Side-chain edits at the interface of a nanobody and an archaeal DUF5678 protein

A phenylalanine at the very end of the target chain lay at the heart of the modelled site, surrounded by side chains from the framework and all three CDR loops of a 122-residue nanobody. The target was a DUF5678 domain-containing protein from a Candidatus Pacearchaeota archaeon, possibly a single domain of it. All structures and outcomes came from computation, and none was measured in the laboratory.

Target sequence: MSSQNLQLSNEISEFEEDSKWFYENVSLLRKKNFIGKFVAIKNKEVIASGVDFNMVVKEVESKGRNPAYIVIEYVYPEGTIILF

Starting nanobody sequence: AVQLQASGGGFVQPGGSLRLSCAASGFTSGILKIGWFRQAPGKEREFVSYIRIIGGGTYYEDSVKGRFTISRDNSKNTVYLQMNSLRAEDTATYYCAAKVWNSERNPIEVYWGQGTQVTVSS

Residues were numbered sequentially along each chain, without an antibody numbering scheme. Every edit was made in the binder, on the best design so far, and compared with that design.

Trial 1 made the edit I54L in CDR2, where Ile54 rested against target Val57. The result was a predicted gain, and the edit was carried forward. Leu54 touched target Pro67 instead, suggesting that moving the branch point outward gave a hydrophobic side chain of the same size a better fit.

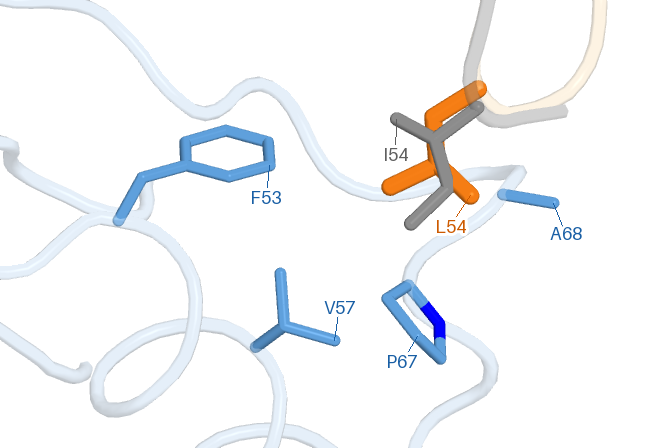
I54L near target Phe53, Val57, Pro67 and Ala68, with the old side chain in gray, the new one in orange and target residues in blue. In every panel, a dashed line is a polar contact in that particular model; the discussion ignores those that don't recur across predictions.

Trial 2 introduced K33V in CDR1. Lys33 formed a salt bridge with target Glu73, hydrogen-bonded to target Tyr23 and lay against the target's terminal Phe84. The edit was predicted to impair binding severely. No reliable pose emerged, probably because a short, uncharged valine could replace neither polar interaction.

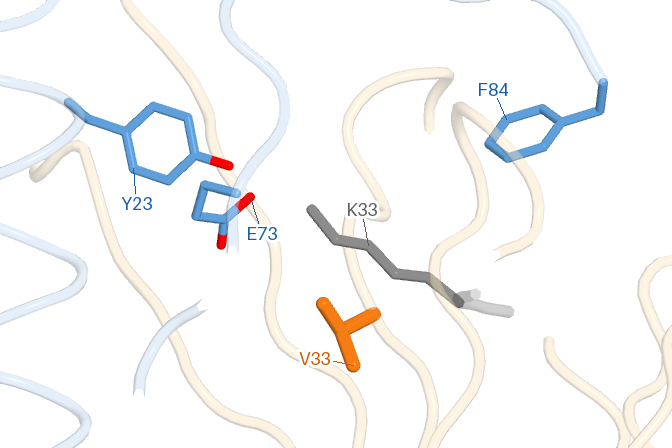
K33V with target Tyr23, Glu73 and Phe84.

In trial 3, R52F replaced a CDR2 arginine that touched target Phe15 and hydrogen-bonded to the target backbone at Pro67, Ala68 and Ile70. A large predicted loss followed. The variant could not be placed with confidence, plausibly because phenylalanine has no donors to offer backbone carbonyls.

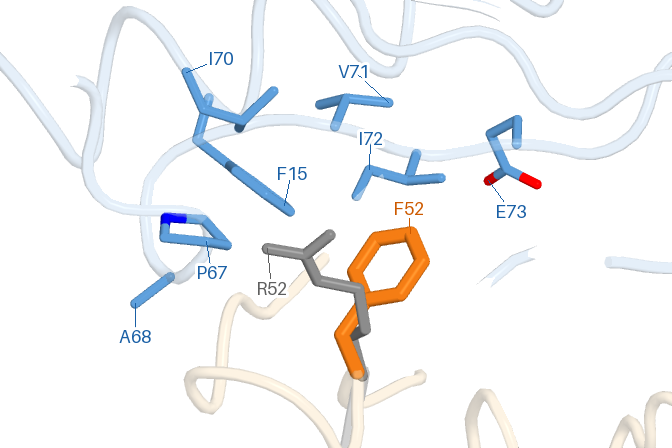
R52F with target Phe15, Pro67, Ala68 and Ile70.

Trial 4 tested K33L, again replacing the lysine that engaged target Tyr23, Glu73 and Phe84. This was predicted to be very harmful, and the pose was uncertain. Since leucine reaches farther than valine, the shared problem was probably the missing charged amine more than length alone.

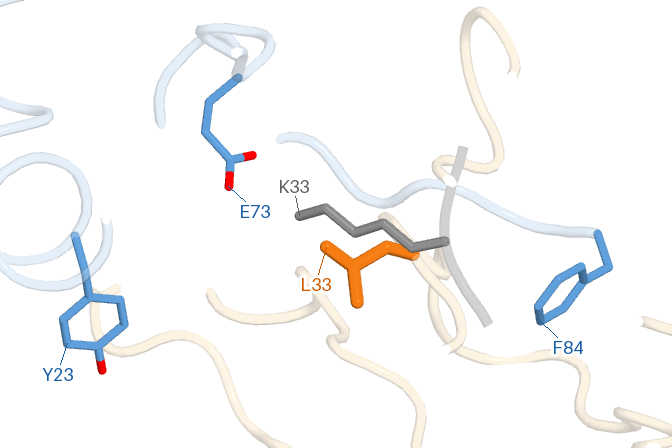
K33L with target Tyr23, Glu73 and Phe84.

Trial 5 applied R52Y to the arginine lying between target Phe15 and the target loop from Pro67 to Ile70. The outcome was a predicted loss. Tyr52 kept the Phe15 contact and hydrogen-bonded to target Glu73 and the backbone of target Ile72. Nearby, binder Tyr50 gained a bond to target Ser19, while binder Tyr59 parted from target Tyr23. The hydroxyl may explain why tyrosine cost less than phenylalanine, but its bonds apparently did not make up for those of arginine.

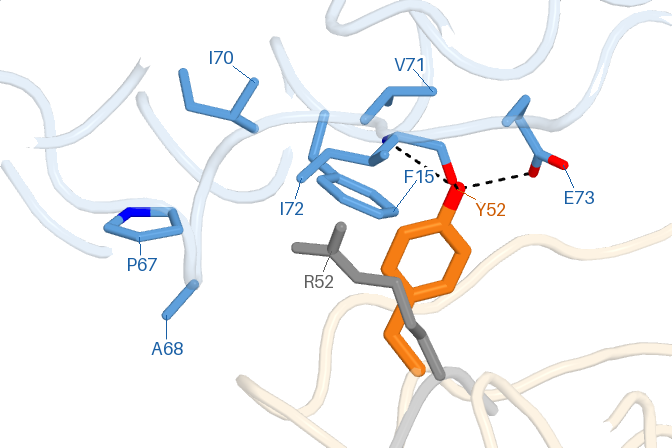
R52Y with target Phe15, Pro67, Ile70, Ile72 and Glu73.

In trial 6, Y50G removed a CDR2 side chain that hydrogen-bonded to target Tyr23 and Glu73 and leaned on target Tyr23 and Phe84. Predicted binding was essentially unchanged, and the edit was not adopted. Gly50 made no lasting contact, and binder Tyr59 traded target Lys20 and Tyr23 for Phe15. Either Tyr50 contributed less than its contacts implied, or this rearrangement compensated.

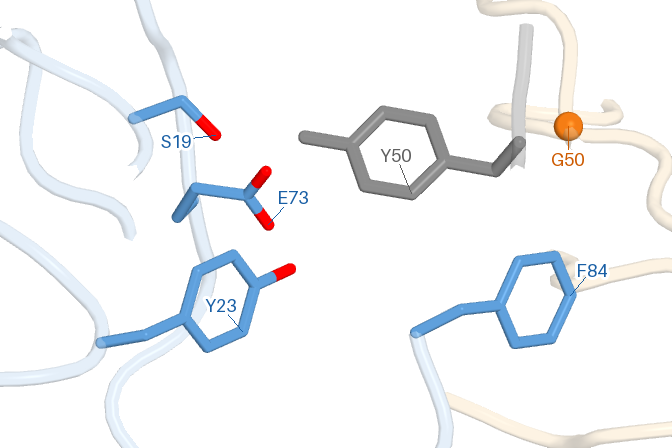
Y50G with target Ser19, Tyr23, Glu73 and Phe84.

Trial 7 made Y59Q in CDR2, where Tyr59 lay along target Ser19, Lys20 and Tyr23. The edit was predicted to be harmless but offered no advantage, so tyrosine stayed. Gln59 found no stable partner, and binder Tyr50 lost its packing against target Tyr23. Covering this stretch of the target seemed to add little.

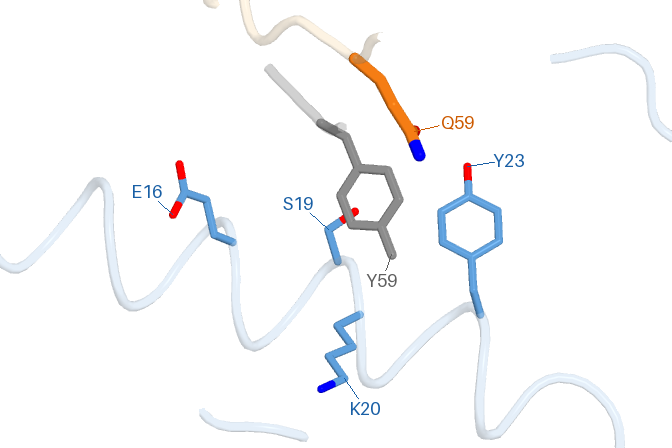
Y59Q with target Glu16, Ser19, Lys20 and Tyr23.

Trial 8 introduced I108L in CDR3, where Ile108 sat on an aromatic patch formed by target Phe38, Tyr74 and Tyr76. The predicted effect was neutral, and isoleucine was retained. Leu108 touched the same rings, although binder Pro107 lost contact with target Tyr74. The patch appeared to accept either hydrophobic isomer.

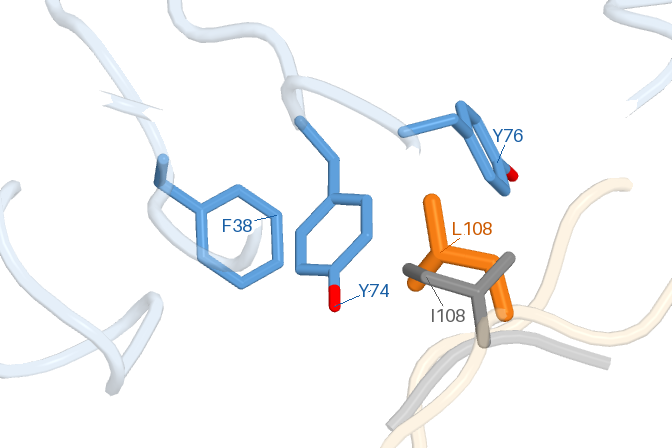
I108L with target Phe38, Tyr74 and Tyr76.

In trial 9, G35F placed a ring at a CDR1 glycine that only grazed target Phe84. It was predicted to impair binding greatly, and no dependable model of the complex resulted. The likely cause was crowding, since the absence of a side chain here may have left room for the target's own ring.

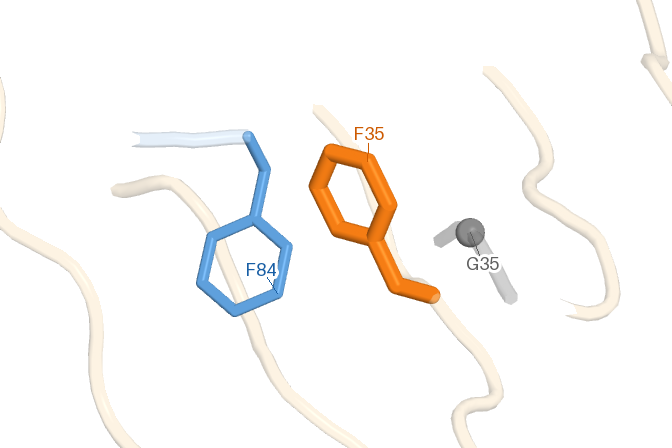
G35F with target Phe84.

Trial 10 tested L54W at the leucine that contacted target Pro67. This gave a predicted loss, even though Trp54 kept that contact and also reached target Phe53 and Val57. The contacts did not explain the result, although the bulky indole may have fitted with some strain.

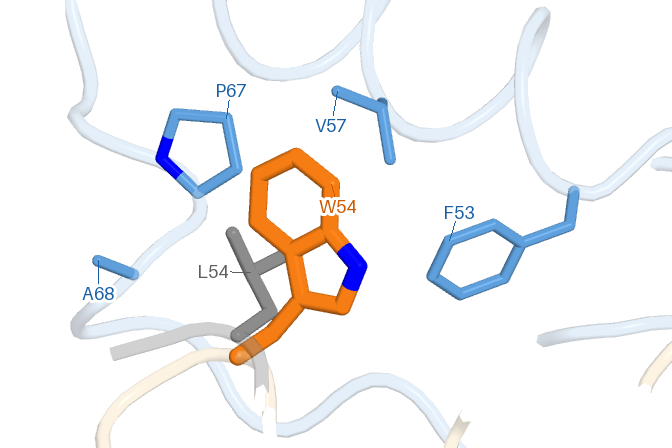
L54W with target Phe53, Val57, Pro67 and Ala68.

Trial 11 made K99F in CDR3. Lys99 lay against target Phe84 and hydrogen-bonded to its backbone and to target Tyr76. The predicted loss was large. Phe99 still touched Phe84, but the pose shifted: binder Lys33 lost its bond to target Tyr23, and binder Phe37 and Ala97 separated from target Leu83 and Phe84, respectively. A flexible, positively charged lysine probably suited the polar backbone at the chain's end, whereas a rigid ring could not bond to it and disturbed the neighboring contacts.

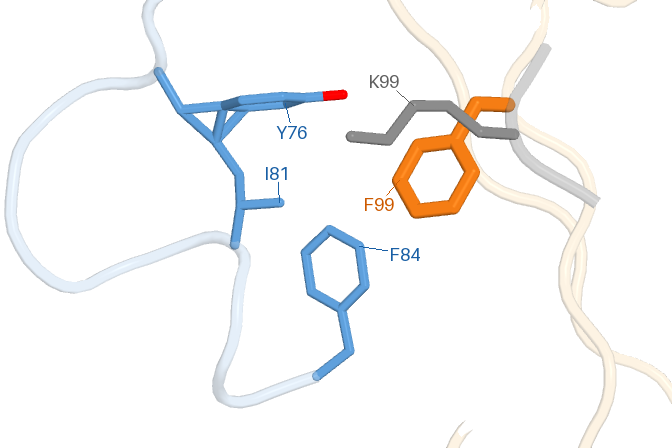
K99F with target Tyr76, Ile81 and Phe84.

In trial 12, G55T changed a CDR2 glycine that brushed target Ala68. The edit was predicted to be highly harmful and left the binder without a well-defined placement. Threonine may have crowded the target loop, or CDR2 may have needed a backbone conformation that glycine adopts more readily.

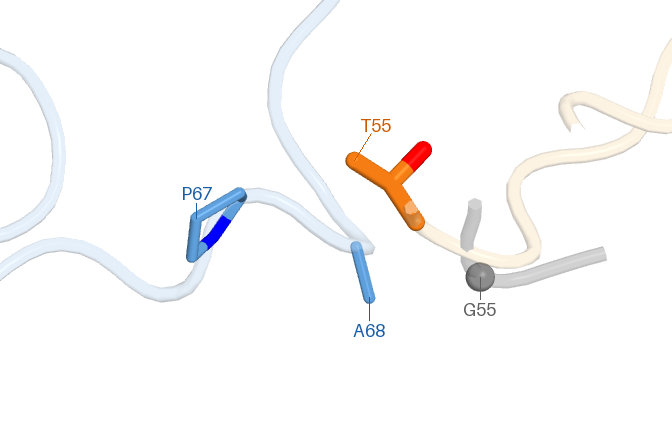
G55T with target Pro67 and Ala68.

Trial 13 applied I108R to the isoleucine facing target Phe38, Tyr74 and Tyr76. It was predicted to impair binding. Arg108 touched Phe38 and Tyr74 and hydrogen-bonded to the latter, but no longer met Tyr76. In the binder framework, Phe47 lost target Phe84 and Trp112 lost target Leu83. A long, charged side chain apparently cost more in packing than its new bond returned.

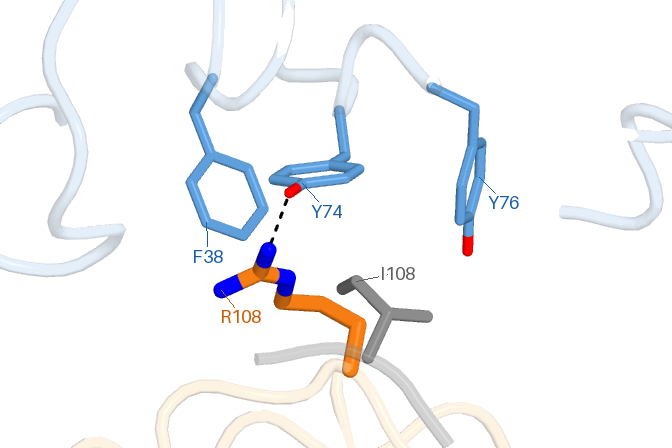
I108R with target Phe38, Tyr74 and Tyr76.

Trial 14 introduced I108V at the same isoleucine, still in contact with target Phe38, Tyr74 and Tyr76. The edit was predicted to improve binding and joined I54L in the best design so far. Val108 kept those contacts and added a hydrogen bond from its own backbone to Tyr76. Binder Lys99 switched from hydrogen bonding to packing against that tyrosine, and binder Tyr59 left target Lys20 and Tyr23. The smaller hydrophobic side chain may have let CDR3 settle closer to the patch.

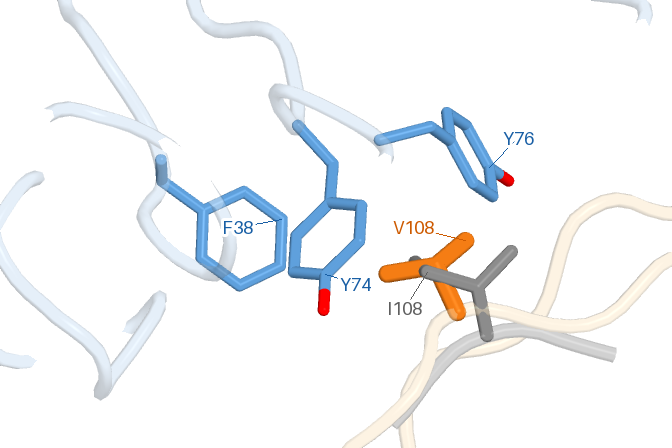
I108V with target Phe38, Tyr74 and Tyr76.

In trial 15, R52I replaced the arginine, which at this stage touched target Phe15 and bonded to the target backbone at Pro67 and Ile70. A severe predicted loss resulted, with no trustworthy pose. Like phenylalanine, isoleucine has no side-chain donor, which supported the inference that hydrophobic contact alone was insufficient here.

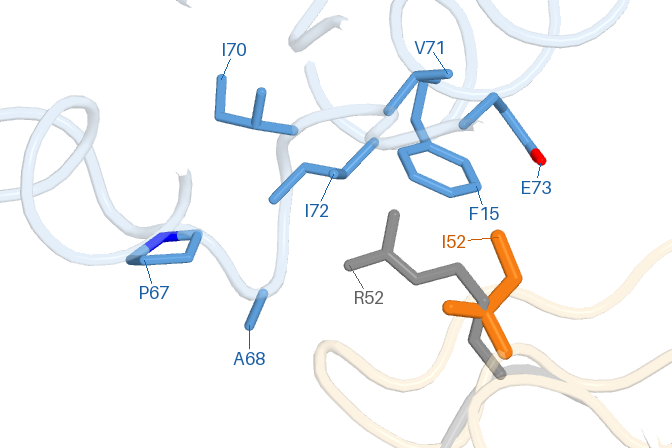
R52I, laid onto the earlier design's pose, with target Phe15, Pro67, Ala68 and Ile70.

Trial 16 made N102D in CDR3, where Asn102 had no persistent contact with the target. The edit was predicted to be helpful and was kept. Asp102 had no such contact either, so the contacts left the gain unexplained. An effect of the added negative charge on loop shape or longer-range electrostatics was possible.

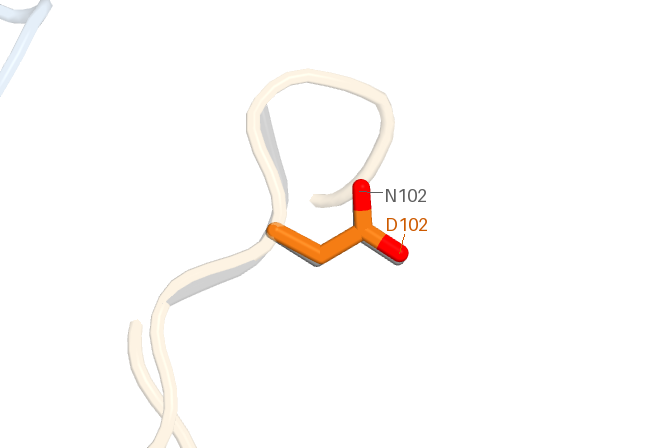
N102D, with no target residue close enough to be drawn.

The best design overall combined I54L, I108V and N102D. It showed a large predicted gain over the starting nanobody, and its interface was modelled with confidence.

Final nanobody sequence: AVQLQASGGGFVQPGGSLRLSCAASGFTSGILKIGWFRQAPGKEREFVSYIRILGGGTYYEDSVKGRFTISRDNSKNTVYLQMNSLRAEDTATYYCAAKVWDSERNPVEVYWGQGTQVTVSS

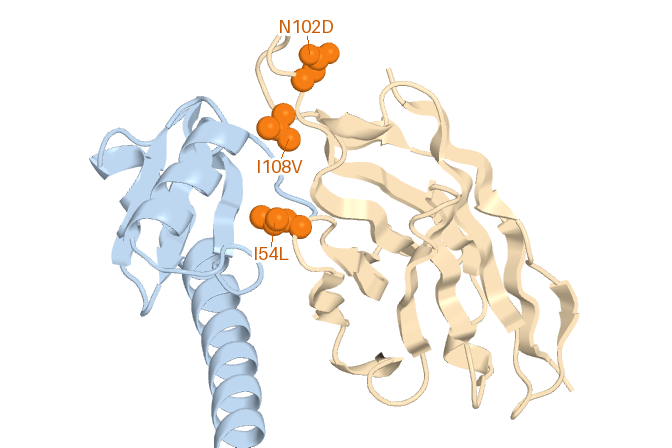
The whole final complex, with the target in pale blue, the binder in pale orange and the side chains that differ from the start as orange spheres.

Taken together, the predictions favored a binder with long, positively charged side chains at its polar anchors: Lys33 for target Tyr23 and Glu73, Arg52 for the target backbone from Pro67 to Ile70, and Lys99 for the target's terminal Phe84. Around these, binder Phe37, Phe47, Ala97, Val110 and Trp112 enclosed target Leu83 and Phe84, while binder Leu32 and Trp101 covered target Phe38 and Phe53. These hydrophobic positions were never edited, so their importance was inferred from contacts alone.

Elsewhere in the binder, the predictions favored modest aliphatic side chains, with leucine at 54 and valine at 108, along with aspartate at 102 and glycine at 35 and 55. Tyr50 and Tyr59 each tolerated the replacement tried. The changes to avoid were hydrophobic or aromatic substitutes for the charged anchors, added bulk at either glycine, tryptophan at 54 and arginine at 108.